Side-chain changes in a minibinder against thioredoxin

The target was thioredoxin: MAEGIVELTSSKWETEVLNSKGVIMVDFWAPWCGPCRIIAPTIEELAKEYEGKIKVGKLNTDENPEIATRYGIMGIPTIMFFKDGQRVDQIVGVVPKSILKSKLDSLLSS

The starting binder was: SDEEEIVRYFERLGEDYIRGGTERELAQFIFSIEAFIKQVRPSRRTRRRLERLLRRLRRAYRRVVAAR

Structure prediction before any mutation:
């Protein structure tokens, strides 16, 4: 079990994301997606580094297609950022950890 | 560097996908590398490595599409 990472599903989405205060980073992924595996360690590292400051979740798009459709997920991985239940940013594809940290730090200081 | 680690992973995974990737896997992998180049704006040398990998992946993709 990845420490500090919430498994998100359609049934949990409202409670864990929409009704949550603060900054949430969500990793949209699928098992067949090789690049999703490349970024997964980075997501785990950030969950540890920002423990207590952000919520980190993962959503399997194969198992939760209605959430993926709702947010217009056209490619994976997609890393989506929420603040106080509202989508505020996203990054599609694999990027260095520093880019994800910059997004998180900006959202936490605003 | 984080950038170099990602590129090495792309190259390593790319060898597997060139040999036996499905249409969906190849399409999303190509997409991920293209997005990386656009967003990260890697060095000229790194970009050349990724463009060589993309040419191979695109060739593999075309083979898979033609075979179905």
């Amino acid at each position: 079990m990845a420490e500090g990472i919430v498994e998100l599903t359609s049934s949990k989405w409202e409670t864990e994301v929409l009704n949550s205060k603060g900054v949430i980073m969500v990793d949209f992924w699928a098992p067949w997606c090789g690049p999703c595996r490349i970024i997964a360690p980075t997501i785990e590292e950030l969950a540890k580094e920002y423990e207590g400051k952000i919520k980190v979740g993962k959503l399997n798009t194969d198992e939760n297609p209605e959430i993926a459709t709702r947010y217009g997920i056209m490619g994976i991985p997609t890393i989506m950022f929420f603040k106080d239940g509202q989508r505020v940013d996203q990054i599609v594809g694999v990027v260095p950890k520093s880019i994800l940290k910059s997004k998180l730090d900006s959202l936490l200081s605003s | 560097s984080d950038e170099e680690e990602i590129v090495r992973y792309f190259e390593r995974l790319g060898e597997d996908y060139i040999r036996g990737g499905t249409e969906r896997e190849l399409a999303q992998f190509i997409f991920s590398i293209e997005a990386f180049i656009k967003q990260v704006r890697p060095s000229r040398r790194t970009r050349r490595r990724l463009e060589r990998l993309l040419r191979r992946l695109r060739r593999a993709y075309r083979r898979v599409v033609a075979a179905r």

All structures and binding changes described here were computed predictions, not measurements.

The first step was Q28I, and the variant was predicted to perform better against the target than the starting design. Glutamine had rested on target W32 and hydrogen-bonded to the backbone of target I76. Isoleucine gave up that bond and packed against both residues, which suggests that this patch favors a nonpolar partner, although other contacts shifted too. Q28I was carried forward.

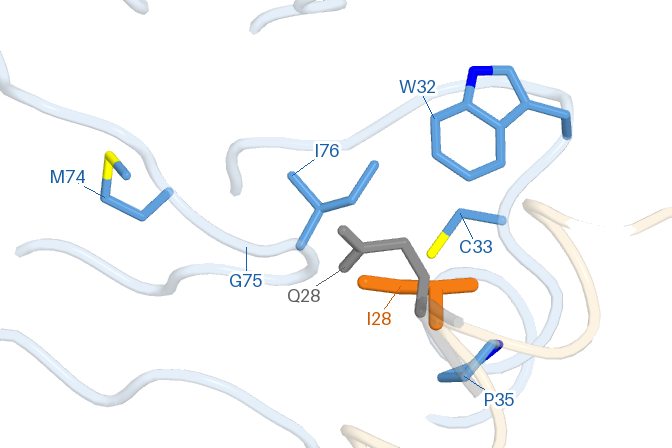
Q28I near target W32, P35 and I76, with the old side chain gray, the new one orange and target residues blue. Here and below, any dashes link polar atoms that lie close in one sampled model; the text follows the consensus of the predictions, so the two can differ.

The binder carrying F10T and R24A fell far short of the running best in predicted binding. Binder F10 had covered target I38 and V94, and R24 had lain against target W32. Neither replacement could be placed reliably. Shortening both side chains plausibly removed useful packing, but their effects could not be separated, and both changes were dropped.

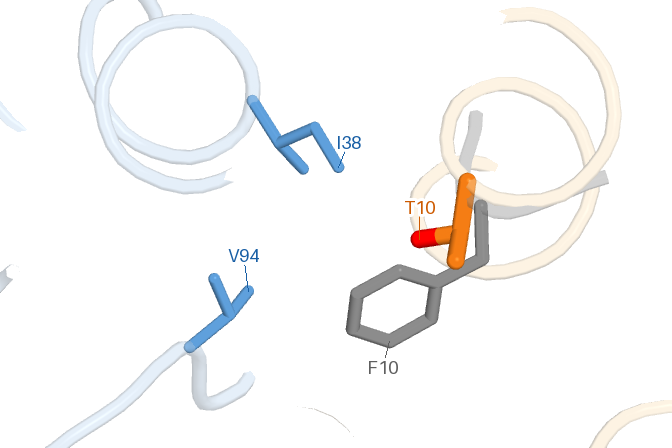
F10T beside target I38 and V94.

Judged against the running best, the S32W variant's modelled hold was far looser. The binder's small serine had sat against target P35, and the tryptophan had no dependable placement. Its double ring was probably too bulky for the space, and serine stayed.

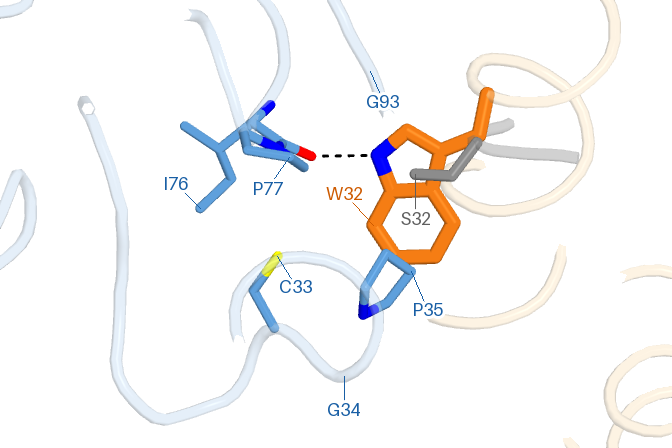
S32W near target G34, P35, I76 and P77.

After D2E and S32N, predicted binding improved greatly. The longer glutamate kept the contact with target P96 and reached S98, hydrogen-bonding to its backbone and side chain. Asparagine stayed against target P35 and added hydrogen bonds to the backbones of target I76 and V94. An amide can both donate and accept such bonds, which suits exposed loop backbone. Either change could have driven the gain, and both entered the running best.

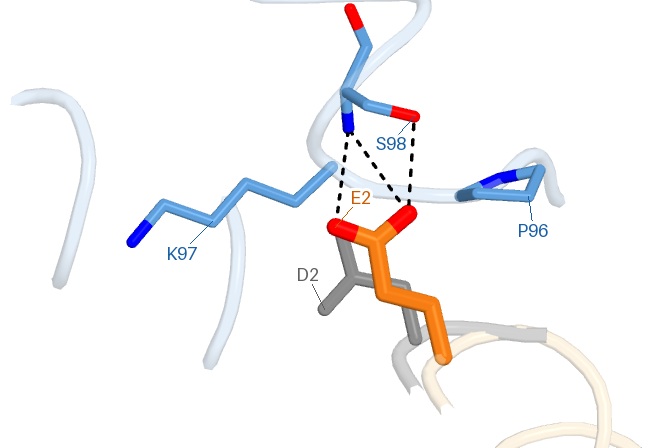
D2E beside target P96, K97 and S98.

The variant with L13D and N32S was predicted to perform worse than the running best. Returning to serine erased the bonds to target I76 and V94, while aspartate only grazed target G34 and I38, where leucine had packed against I38. Lost hydrogen bonds and a charge beside a nonpolar surface were both plausible costs. Neither change was kept.

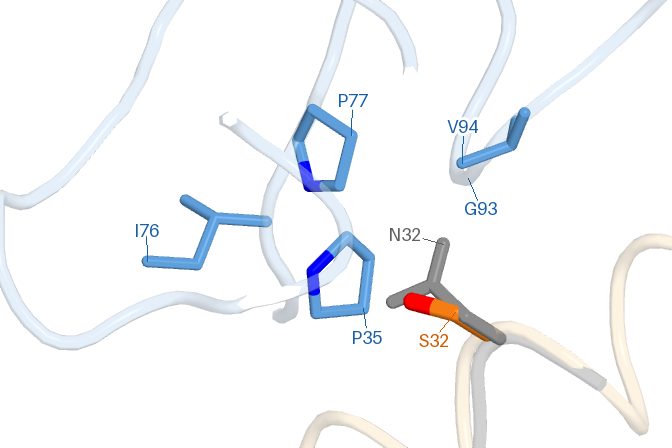
N32S among target P35, I76 and V94.

With I6L and F10L, the binder roughly matched the running best in computed binding. Binder L6 added target V95 to the existing contacts with V94 and P96, whereas L10 lost V94 and only brushed I38. A gain at one position may have offset a loss at the other. The running best stood.

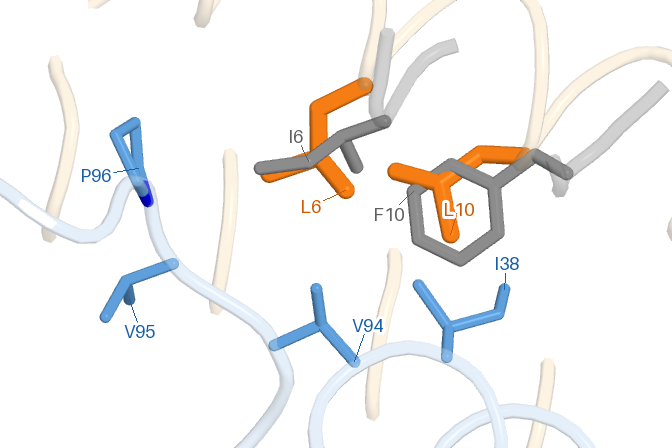
I6L and F10L near target I38, V94, V95 and P96.

The R24H variant's predicted hold was looser than that of the running best. Histidine lay against target W32 as arginine had, and binder I28 even gained a contact with target G75, so the contacts did not explain the decline. Arginine was retained.

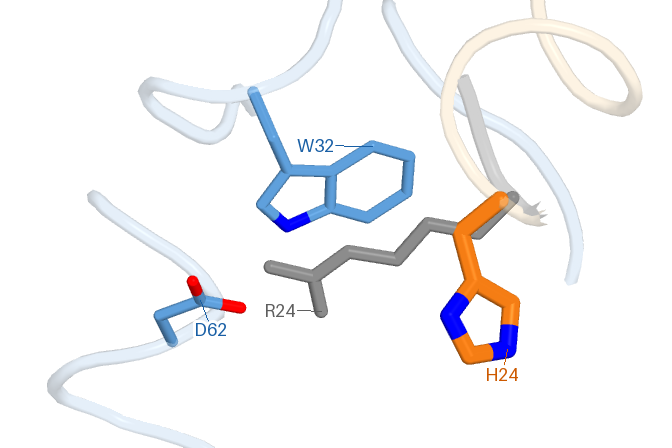
R24H with target W32 and D62.

After I28M, modelled binding was essentially unchanged. Methionine preserved the packing against target W32 and I76 and added G75, with mixed gains and losses elsewhere. The patch seemed to accept a flexible nonpolar side chain about as readily as a branched one. Isoleucine remained.

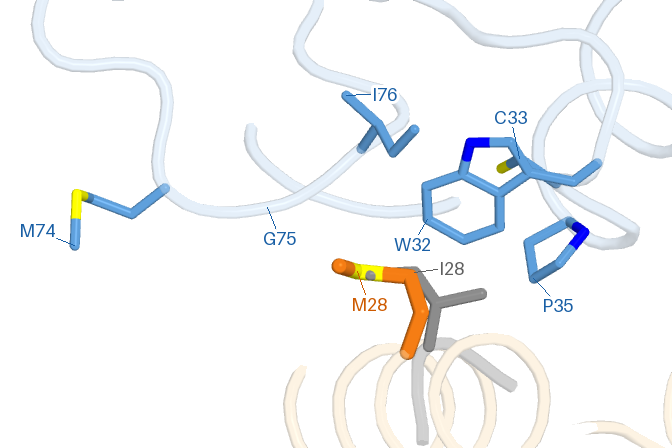
I28M near target W32, G75 and I76.

The next step paired F10Y with F29Y, and the variant was expected to perform worse than the running best. Both rings kept their partners, with Y10 adding target P35 and Y29 adding target G34. However, binder N32 lost its bond to the backbone of target V94. One or both added hydroxyls may have disturbed that arrangement, and the pair was set aside.

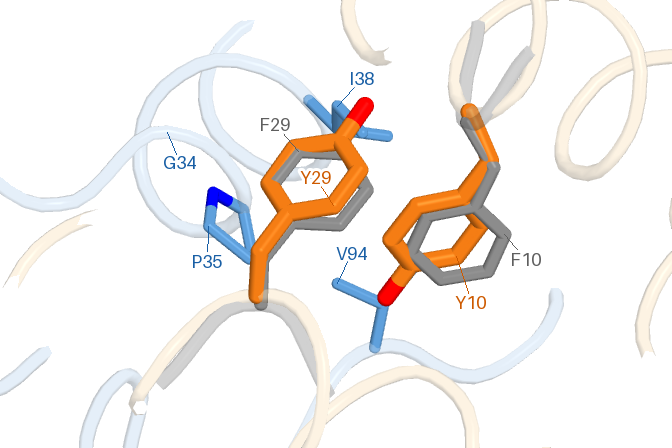
F10Y and F29Y beside target G34, P35, I38 and V94.

The binder carrying F29L outperformed the running best in predicted binding. Phenylalanine had packed against target P35, which leucine hardly reached. Meanwhile, binder L13 moved from target I38 to G34 and P35, and binder E2 gained a bond to the backbone of target K97. The smaller residue may have let its neighbors settle differently, though the contacts gave no clear cause. F29L was carried forward.

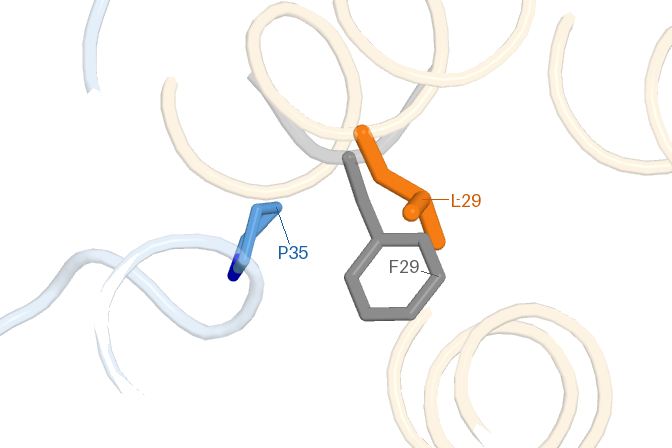
F29L next to target P35.

With F31G and F36N, the modelled hold was looser than that of the running best. Glycine removed the ring that had covered target G75 and V92, and it also tends to destabilize helices. N36 exchanged light contacts with target V94 and P96 for a hydrogen bond to the V94 backbone. That bond apparently could not make up for the missing rings, and both changes were dropped.

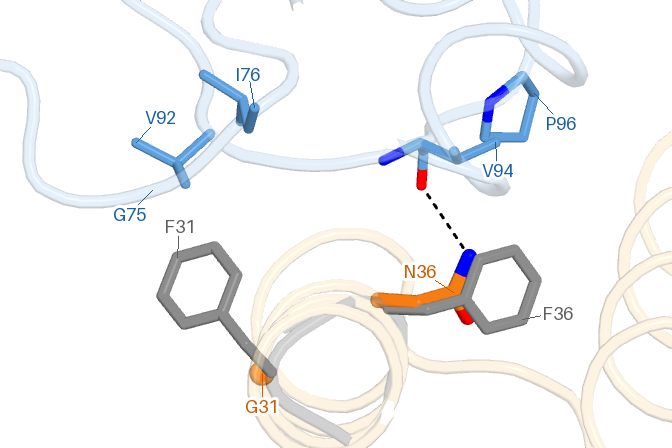
F31G and F36N near target G75, V92, V94 and P96.

After R12E and I28M, predicted binding stayed about level. Binder position 12 made no lasting target contact with either charge. Methionine kept target W32, G75 and I76 but lost P35, again behaving as a tolerable substitute for isoleucine. Neither change was adopted.

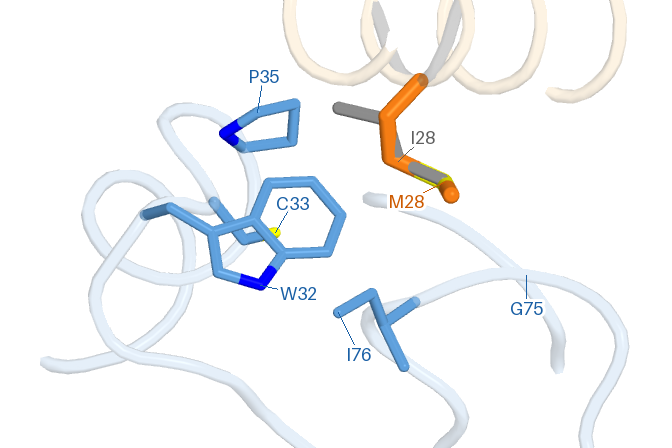
I28M among target W32, P35, G75 and I76.

Against the target, the F10W variant was predicted to perform worse than the running best. Phenylalanine had bridged target I38 and V94, but tryptophan held only V94. The larger ring probably fitted less well between these nonpolar side chains, so F10 stayed.

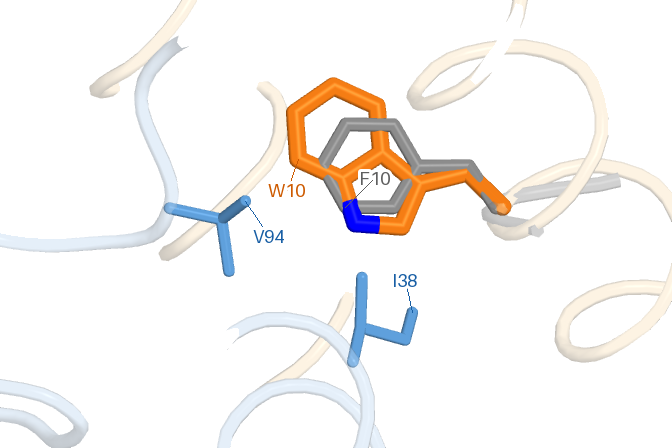
F10W with target I38 and V94.

Carrying F10M and L13Y, the binder about equalled the running best in modelled binding. Methionine only skimmed target I38 and V94, while binder Y13 traded target P35 for I38, which binder I6 also reached. These neighbors may have compensated for the lost F10 ring. Binder E2 also lost its bonds to target S98 without an evident net penalty. The running best was unchanged.

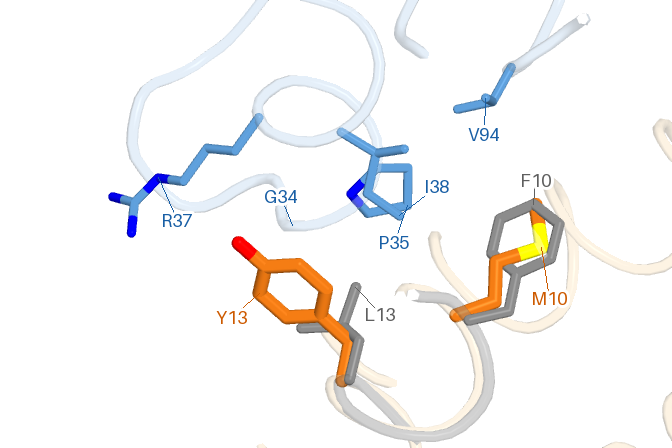
L13Y and F10M near target G34, P35, I38 and V94.

The E3K variant's predicted hold was neither firmer nor looser than that of the running best. Glutamate had no consistent partner on the target, and lysine merely brushed target P96. The position seemed too peripheral for its charge to matter, and E3 was left in place.

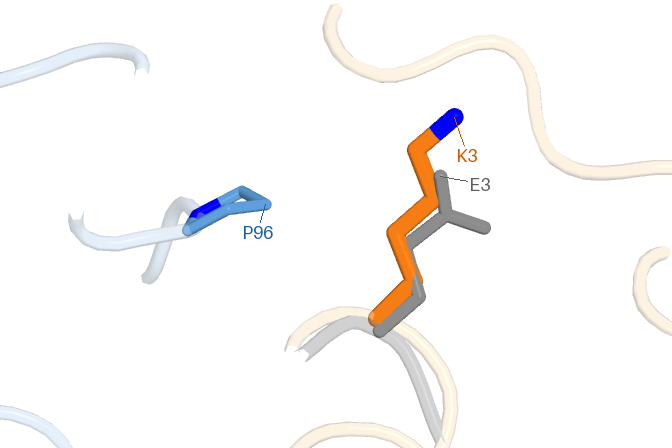
E3K beside target P96.

After E2K and R24K, computed binding was reduced. Binder K24 still lay against target W32, but K2 lost glutamate's packing against target P96 and its bonds to K97 and S98. Lysine's side chain cannot accept hydrogen bonds as a carboxylate does, making position 2 a likely contributor, though R24K was not tested alone. Both were discarded.

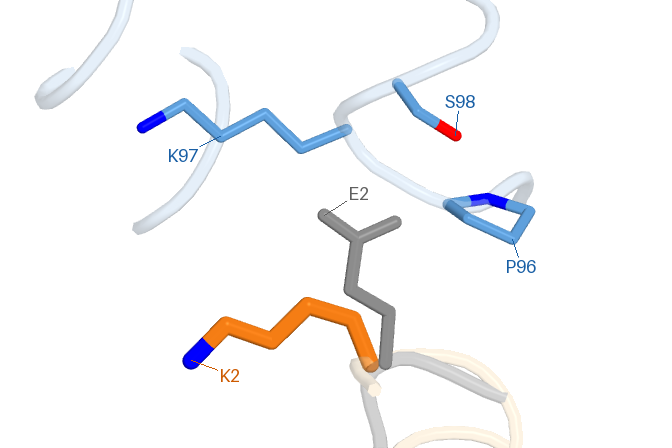
E2K near target P96, K97 and S98.

The I28R variant was expected to perform worse than the running best. Arginine kept target W32 and I76 but lost P35 and G75. Its charged tip was probably a poor match for a patch that had favored isoleucine and accepted methionine. I28 was retained.

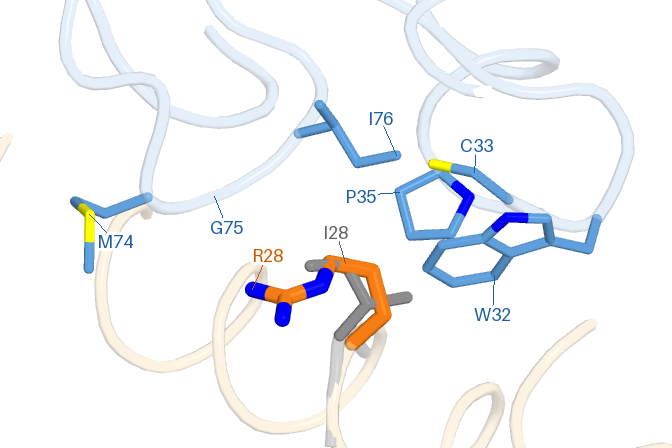
I28R among target W32, P35, G75 and I76.

The binder carrying F36S underperformed the running best in predicted binding. Phenylalanine had only lightly touched target V94 and P96, and serine grazed V94 alone. Binder E2 also lost its bond to target K97, and binder I28 its contact with target G75. The ring may have supported the interface indirectly, since its own contacts explained little. F36 stayed.

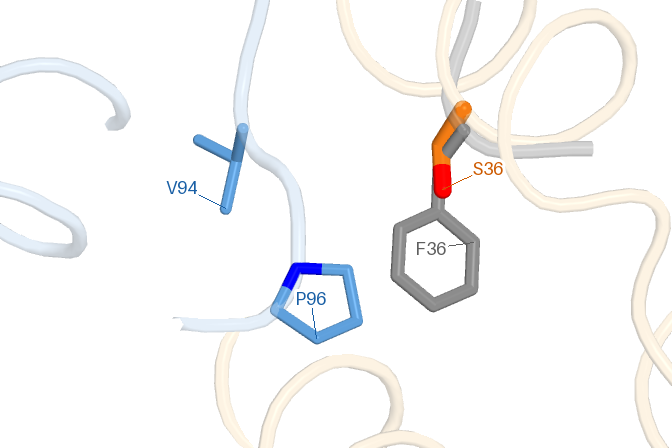
F36S beside target V94 and P96.

With Y9L and T46L, the modelled hold was firmer than that of the running best. Binder L9 packed against target I38 as tyrosine had, and position 46, in the third helix, had no stable target contact before or after. The K97 bond and G75 contact lost in the previous step disappeared here too, so the contacts did not explain the gain. Leucine's preference for helices may have helped at either position. Both changes were kept.

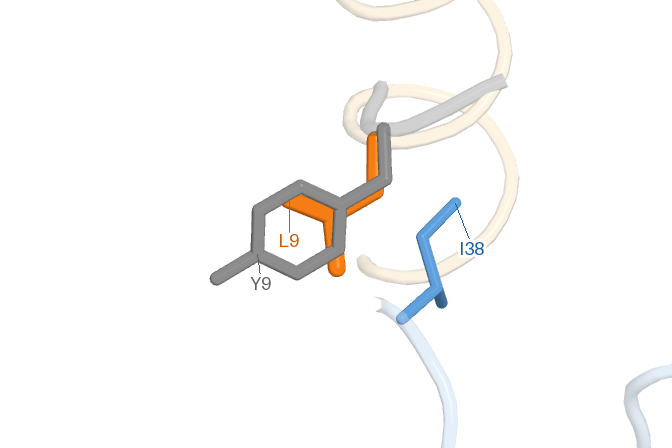
Y9L next to target I38.

The best design overall combined D2E, Y9L, Q28I, F29L, S32N and T46L. It had a confidently modelled interface and was predicted to bind far better than the start. Its sequence was: SEEEEIVRLFERLGEDYIRGGTERELAILIFNIEAFIKQVRPSRRLRRRLERLLRRLRRAYRRVVAAR

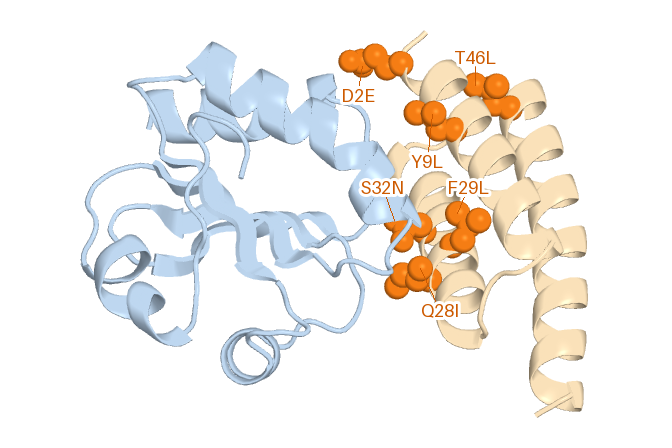
The whole final complex, with the target pale blue, the binder pale orange and side chains that differ from the start as orange spheres.

Taken together, the predictions favor nonpolar packing combined with a few hydrogen bonds to thioredoxin's backbone. On the binder's second helix, they favor isoleucine or methionine at 28 against target W32 and I76, arginine at 24 against target W32, and asparagine at 32 bridging the backbones of target I76 and V94. Leucine is preferred at 29, with phenylalanine retained at 31 and 36. On the first helix, they favor glutamate at 2 near target P96 and S98, and nonpolar side chains at 6, 9, 10 and 13 over target G34, P35, I38, V94 and P96. The support for binder E2, L9, F31 and N32, and for positions 6 and 13, comes from paired changes.

The predictions argue against tryptophan at binder position 10 or 32, histidine at 24, arginine at 28 and serine at 36. Less directly, they disfavor lysine at 2, aspartate at 13, tyrosines at 10 and 29 together, and very small side chains at 10, 24 or 31.